Biochemist: One arginine on a helix of our target, the ArsR-family transcriptional regulator ArsR1 from Sphingomonadaceae, meets several residues of a nanobody binder at once.

The target is: MDSSAMVEALAALGQPTRHDIYRLLARAPEGLPAGEIARHLNVAANTLSSHLGILSRAHLVSSRRAGKQVIYQADTAAASSIGTYLNGLASVTP

The starting binder is: EVQLVESGGGLVQAGGSLRLSCVASGITISTAFMAWYRQPPGNERDWVATIWRTLISYADSVKGRFTVSRDNAKNTLYLQMNSLEPEDTATYYCWDDDNQIWGQGTLVTVSS

Predicted complex (target, then binder):
């Protein structure tokens, strides 16, 4: 993940609702439909769609079609990359 | 200090039921972002269920058979396991996502 992609990922996670969405999906690794996410987080459907779009463009979530539903999943490899990057910044002597 | 202590595991026949408990200290279970995981012998930990506010989500393999609940007075998270199958044999752990803490686990063995 290059520097520009890293900044985009951090910006995407830096909003409280998007952070909650990501944590929820990370702890429901088989995925959730958008309606379930909206209901559990008490977020309006159009607001959730906008947040999922931002997360998807940042490569933090992905979606798949399962019948009439769209199922969202967290990309946990992306979070691992962010963690490695942040640990590197914290090191005085890399 | 946050601590999680699981209990209620044991040996049970296929088709039977068990109720696991996770007693928490240092956090308030009613608002906590909690999950159950299980580790089958010789395998990695698998996700079982998550509870956070109004969300309760289950792995497909346990949906309809397992139920997560809370007892706020006892600061305890429960996992009610019904219609147990030999494939449910594992050490079960509760997880606090806010503090990134595991419990010590409780062993469930389901005999066929």
């Amino acid at each position: 993940m290059d520097s520009s992609a890293m900044v985009e990922a951090l910006a995407a996670l830096g909003q409280p609702t998007r952070h909650d969405i990501y944590r929820l999906l990370a702890r429901a690794p088989e995925g959730l439909p958008a309606g379930e996410i909206a209901r559990h987080l008490n977020v309006a459907a159009n607001t959730l769609s906008s947040h999922l779009g931002i997360l998807s463009r940042a490569h933090l979530v992905s979606s798949r079609r399962a019948g009439k539903q769209v199922i969202y999943q967290a990309d946990t490899a992306a979070a691992s990359s962010i963690g490695t990057y942040l640990n590197g910044l914290a090191s005085v002597t890399p | 200090e946050v601590q999680l202590v699981e209990s209620g595991g044991g040996l049970v026949q296929a088709g039977g039921s068990l109720r696991l408990s996770c007693v928490a200290s240092g956090i308030t279970i009613s608002t906590a972002f909690m999950a159950w995981y299980r580790q089958p012998p010789g395998n990695e930990r698998d996700w079982v269920a998550t509870i956070w506010r109004t969300l309760i989500s289950y792995a497909d393999s346990v949906k309809g058979r397992f139920t997560v609940s809370r007892d706020n007075a006892k600061n305890t998270l429960y996992l009610q396991m019904n219609s147990l199958e030999p494939e449910d044999t594992a050490t079960y752990y509760c997880w606090d996502d806010d503090n990134q803490i595991w419990g010590q686990g409780t062993l469930v063995t389901v005999s066929s």

Structural biologist: That is target Arg27. Every structure and binding effect here is computed rather than measured. Each round mutates the template, our best binder so far.

Biochemist: How does threonine 50 to tyrosine affect recognition?

Structural biologist: Binder Thr50, in CDR2, rests against target Arg27 and hydrogen-bonds to its backbone. Predicted recognition suffers greatly. No reliable pose emerges, perhaps because the ring cannot fit.

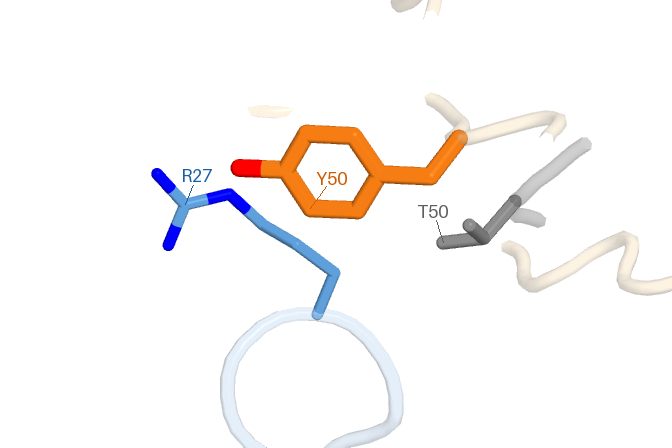
Threonine 50 to tyrosine beside target Arg27, with the old side chain gray, the new orange and the target blue. Here and below, any dashes link polar atoms that lie close in one sampled model; only those that persist from model to model count as bonds in the text.

Biochemist: How would leucine 55 to phenylalanine change the interaction?

Structural biologist: This CDR2 leucine touches target Leu24 and His40. The predicted interaction strengthens, making this the template. The ring adds target Arg27, Ala28 and Leu32, and the backbone hydrogen-bonds to His40. Phenylalanine probably covers this largely nonpolar patch more fully.

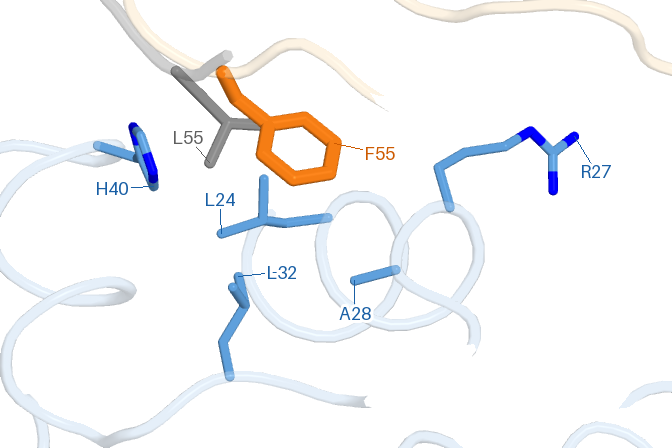
Leucine 55 to phenylalanine among target Leu24, Arg27, Ala28, Leu32 and His40.

Biochemist: How does phenylalanine 55 to asparagine fare?

Structural biologist: It replaces the ring covering that patch, and fares far worse in prediction. No convincing complex forms; a small polar amide presumably cannot supply the packing.

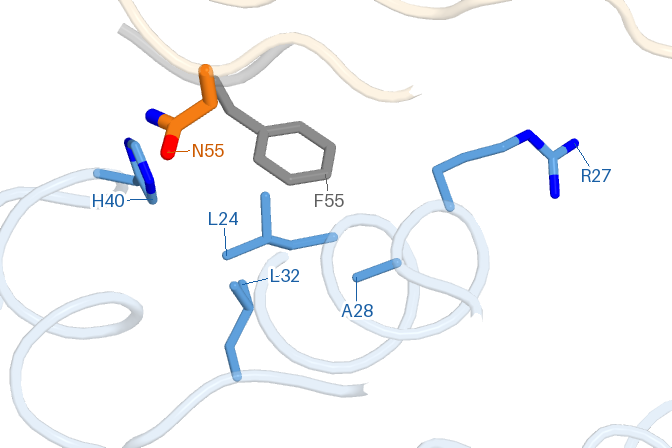
Phenylalanine 55 to asparagine, laid onto the earlier pose, near target Leu24 and His40.

Biochemist: Were the binder to carry aspartate 98 to histidine, how would it do?

Structural biologist: This CDR3 aspartate forms a salt bridge with target Arg23. The prediction is far worse than the template. Placement becomes uncertain, plausibly because the charge pairing disappears.

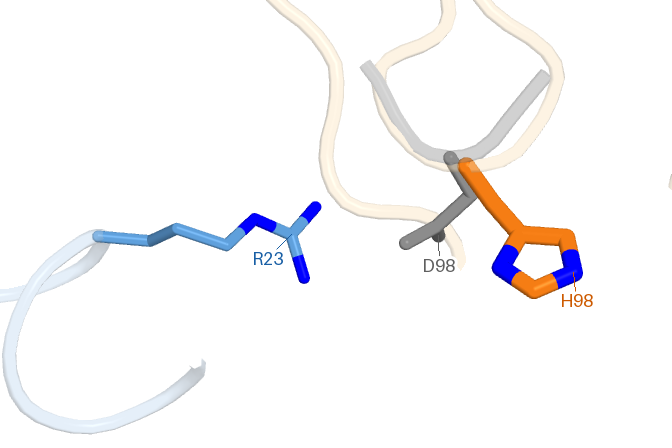
Aspartate 98 to histidine beside target Arg23.

Biochemist: Does tryptophan 52 to alanine, with phenylalanine 55 to leucine, gain affinity?

Structural biologist: The CDR2 tryptophan lies against target Asp20, Leu24 and Leu41, next to the phenylalanine's patch. No, predicted affinity falls. The binder shifts, with alanine grazing target His40 and leucine meeting Glu36 and His40. Lost aromatic surface may explain it, though neither mutation can be blamed alone.

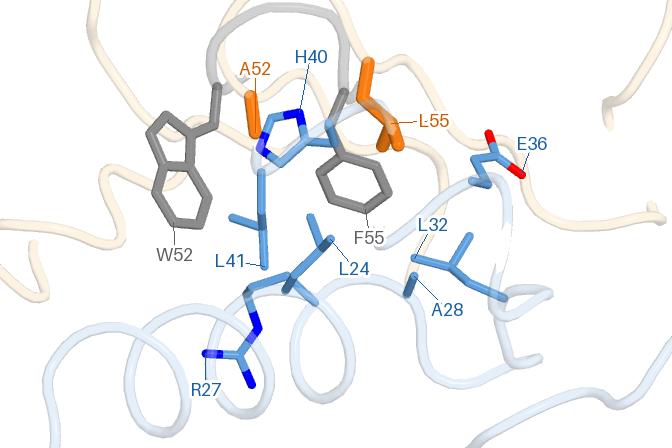
Tryptophan 52 to alanine and phenylalanine 55 to leucine near target Leu24, Glu36, His40 and Leu41.

Biochemist: What does phenylalanine 55 to tyrosine do to recognition?

Structural biologist: The phenylalanine spans the patch around target Leu24 and His40. Modelled recognition suffers. Tyrosine keeps that packing but hydrogen-bonds to the Arg27 backbone instead of His40, and binder Lys63 loses its salt bridge to target Glu30. Accommodating the hydroxyl may carry a cost.

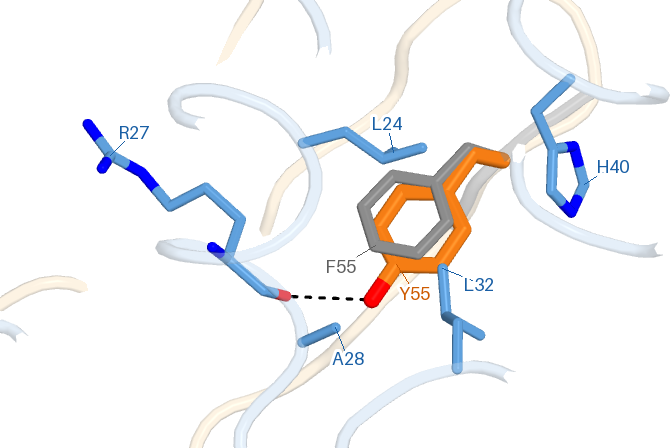
Phenylalanine 55 to tyrosine near target Leu24, Arg27 and His40.

Biochemist: How would serine 57 to isoleucine change things?

Structural biologist: This CDR2 serine hydrogen-bonds to the backbone of target Arg27. Predicted binding strengthens, and this becomes the template. Isoleucine settles against target Ala28 and Leu32, which probably suit a hydrophobic partner. Binder Trp47 regains a hydrogen bond to the Arg27 backbone, while binder Phe55 gives up some packing.

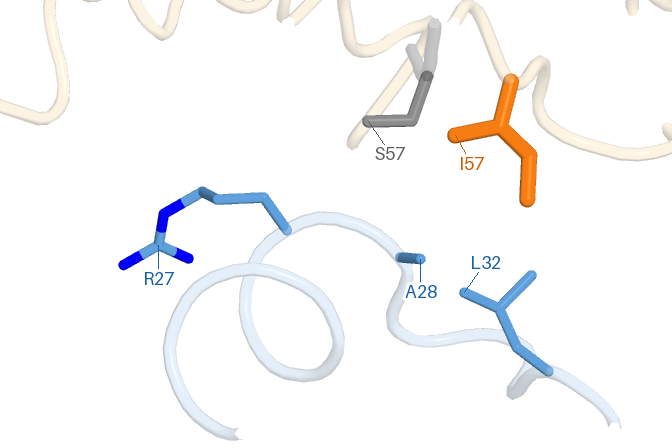
Serine 57 to isoleucine near target Arg27, Ala28 and Leu32.

Biochemist: How does isoleucine 57 to valine, with aspartate 97 to asparagine, compare?

Structural biologist: The isoleucine touches target Ala28 and Leu32; the CDR3 aspartate forms salt bridges with target Arg23 and Arg27. The pair is predicted to fare far worse, with no dependable pose. I suspect the lost charge, but the two effects are not separated.

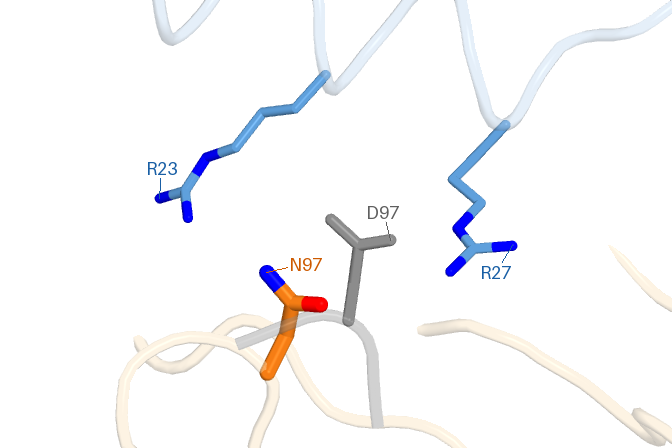
Aspartate 97 to asparagine beside target Arg23 and Arg27.

Biochemist: Suppose the binder carries aspartate 97 to tyrosine?

Structural biologist: That replaces the carboxylate between both target arginines. Expect far worse binding than the template's. Tyrosine leans on Arg27 without either salt bridge, and binder Tyr37 and Trp47 lose their hydrogen bonds to that arginine. Packing apparently cannot replace charge.

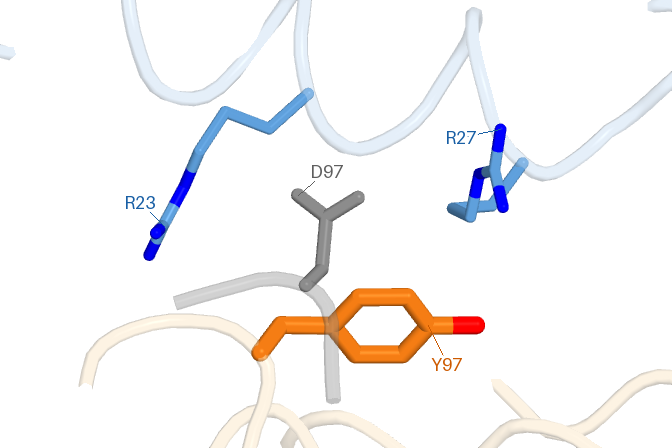
Aspartate 97 to tyrosine beside target Arg23 and Arg27.

Biochemist: Is tryptophan 95 to aspartate a gain-of-affinity mutation?

Structural biologist: This CDR3 tryptophan only brushes target Arg27. No, computed affinity drops sharply, and the pose is unresolved. So slight a contact doesn't explain that; perhaps the ring supports the binder's own loop.

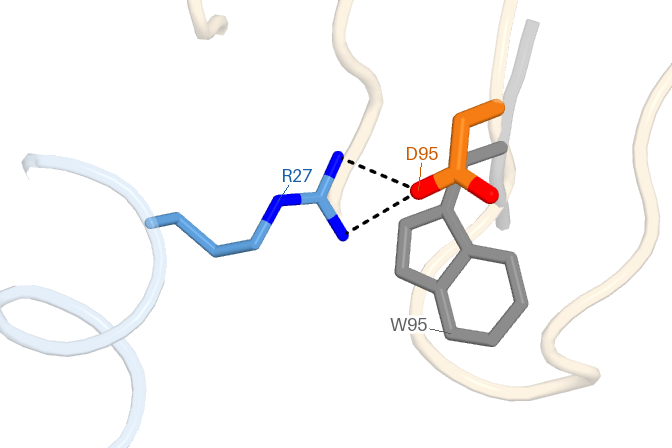
Tryptophan 95 to aspartate beside target Arg27.

Biochemist: Help me understand aspartate 97 to leucine.

Structural biologist: The aspartate pairs with target Arg23 and Arg27. Predicted recognition suffers badly, leaving no trustworthy pose. Leucine is similarly branched but neutral, again suggesting that charge matters.

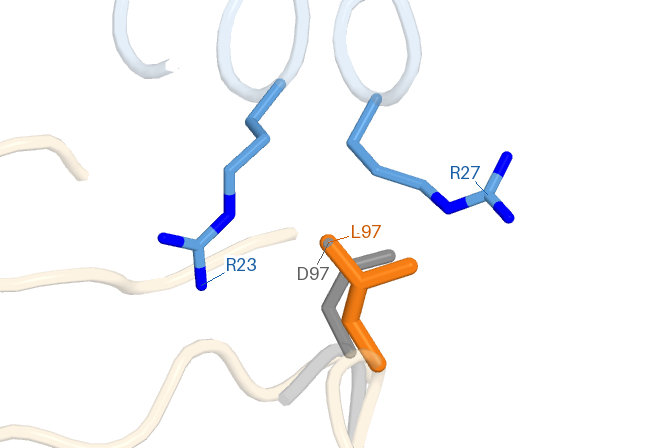
Aspartate 97 to leucine beside target Arg23 and Arg27.

Biochemist: How would tryptophan 52 to glycine alter the interaction?

Structural biologist: The indole covers target Asp20, Leu24 and Leu41. The modelled interaction weakens greatly. Glycine keeps no consistent contact, probably leaving those leucines uncovered.

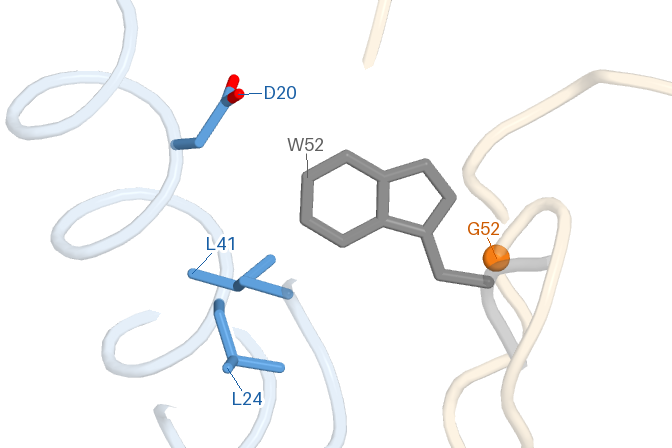
Tryptophan 52 to glycine near target Asp20, Leu24 and Leu41.

Biochemist: How does phenylalanine 55 to tyrosine fare on the present template?

Structural biologist: With binder Ile57 alongside, the phenylalanine touches target Leu24, Leu32 and His40. The variant is predicted to fare about equally, so the template stays. Tyrosine retains only His40, so contacts don't explain the tie. The hydroxyl's cost may depend on its neighbours.

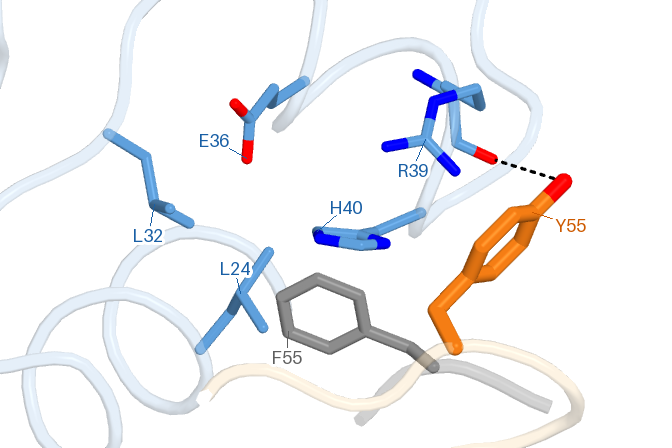
Phenylalanine 55 to tyrosine near target Leu24, Leu32, Glu36, Arg39 and His40.

Biochemist: And were the binder to carry alanine 59 to tyrosine?

Structural biologist: This CDR2 alanine scarcely reaches target Glu30. The prediction is far worse. Tyrosine presses against Glu30, while binder Tyr37 loses its hydrogen bond to target Arg27. The bulk may disturb the nearby fit.

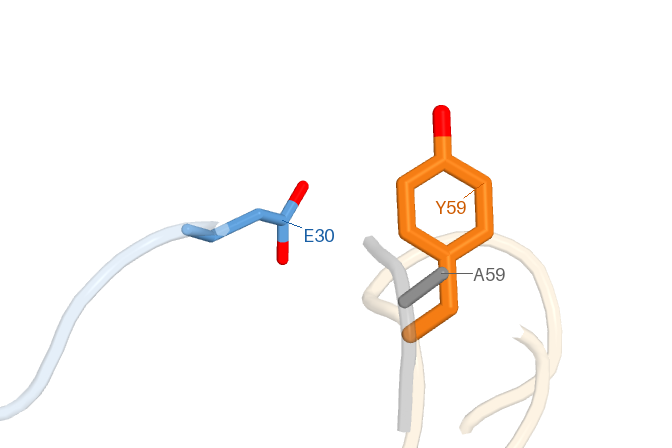
Alanine 59 to tyrosine beside target Glu30.

Biochemist: Does threonine 50 to asparagine raise affinity?

Structural biologist: The threonine holds target Arg27 by packing and a hydrogen bond. No, predicted affinity falls steeply. Asparagine hardly reaches Arg27, the binder moves, and its Tyr37 and Trp47 lose their hydrogen bonds there. As with tyrosine, threonine's compact shape seems hard to replace.

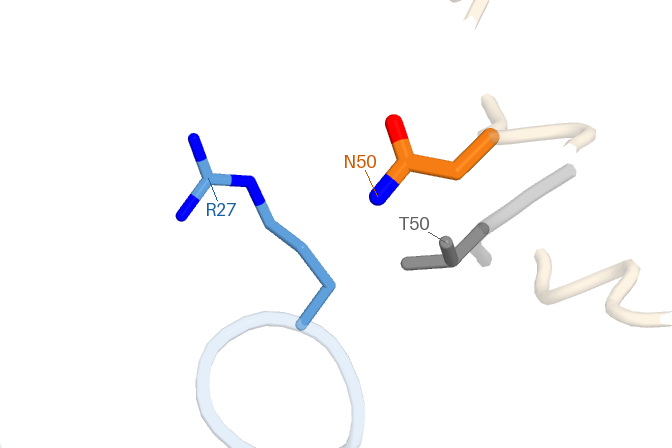
Threonine 50 to asparagine beside target Arg27.

Biochemist: How do phenylalanine 33 to leucine and isoleucine 56 to threonine together affect recognition?

Structural biologist: The CDR1 phenylalanine touches target Arg23, Leu24 and Arg27; the CDR2 isoleucine has no lasting target contact. Predicted recognition improves, and both enter the template. Leucine keeps only the arginines, and threonine likewise makes no stable contact. The contacts don't explain the gain, and neither mutation earns it alone.

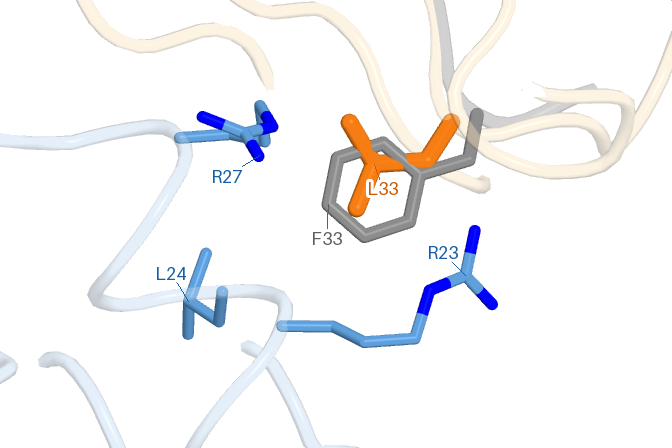
Phenylalanine 33 to leucine near target Arg23, Leu24 and Arg27.

Biochemist: How would isoleucine 57 to tyrosine change the interaction?

Structural biologist: The isoleucine sits on target Ala28 and Leu32. The predicted interaction weakens. Tyrosine keeps both, adds target Leu24 and His40, and hydrogen-bonds to the latter, so contacts alone don't explain the loss. It may crowd binder Phe55.

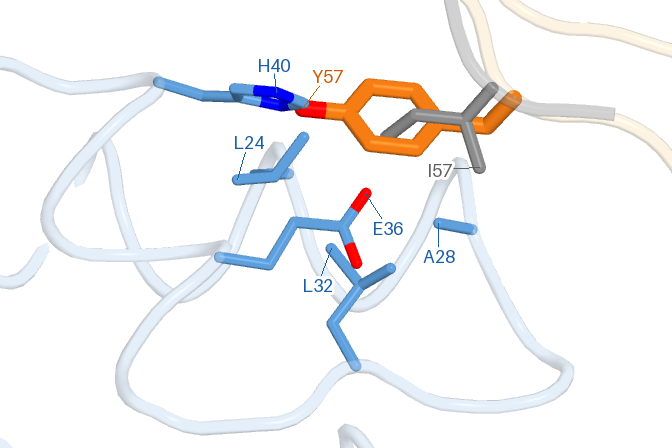
Isoleucine 57 to tyrosine near target Leu24, Ala28, Leu32 and His40.

Biochemist: Which design comes out best overall?

Structural biologist: The binder carrying Leu33, Phe55, Thr56 and Ile57, predicted to bind far better than the start, with a confidently modelled interface: EVQLVESGGGLVQAGGSLRLSCVASGITISTALMAWYRQPPGNERDWVATIWRTFTIYADSVKGRFTVSRDNAKNTLYLQMNSLEPEDTATYYCWDDDNQIWGQGTLVTVSS

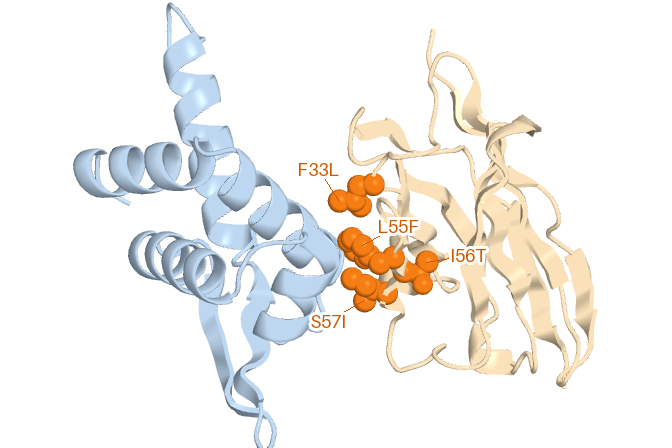
The final complex, with the target pale blue, the binder pale orange and side chains that differ from the start as orange spheres.

Biochemist: So what does this target want from a binder?

Structural biologist: The predictions favor negative charge facing target Arg23 and Arg27, supplied by binder Asp97 and Asp98. They favor compact Thr50 on the binder, which joins framework Tyr37 and Trp47 in hydrogen-bonding to target Arg27.

Over the target's nonpolar patch, they favor binder Trp52, an aromatic ring at 55, preferably phenylalanine, and aliphatic Ile57. Binder Leu33 and Thr56 are supported only as a pair.

They disfavor replacing either aspartate, stripping the rings from binder positions 52, 55 or 95, and putting tyrosine at 50, 57 or 59, even where it adds contacts.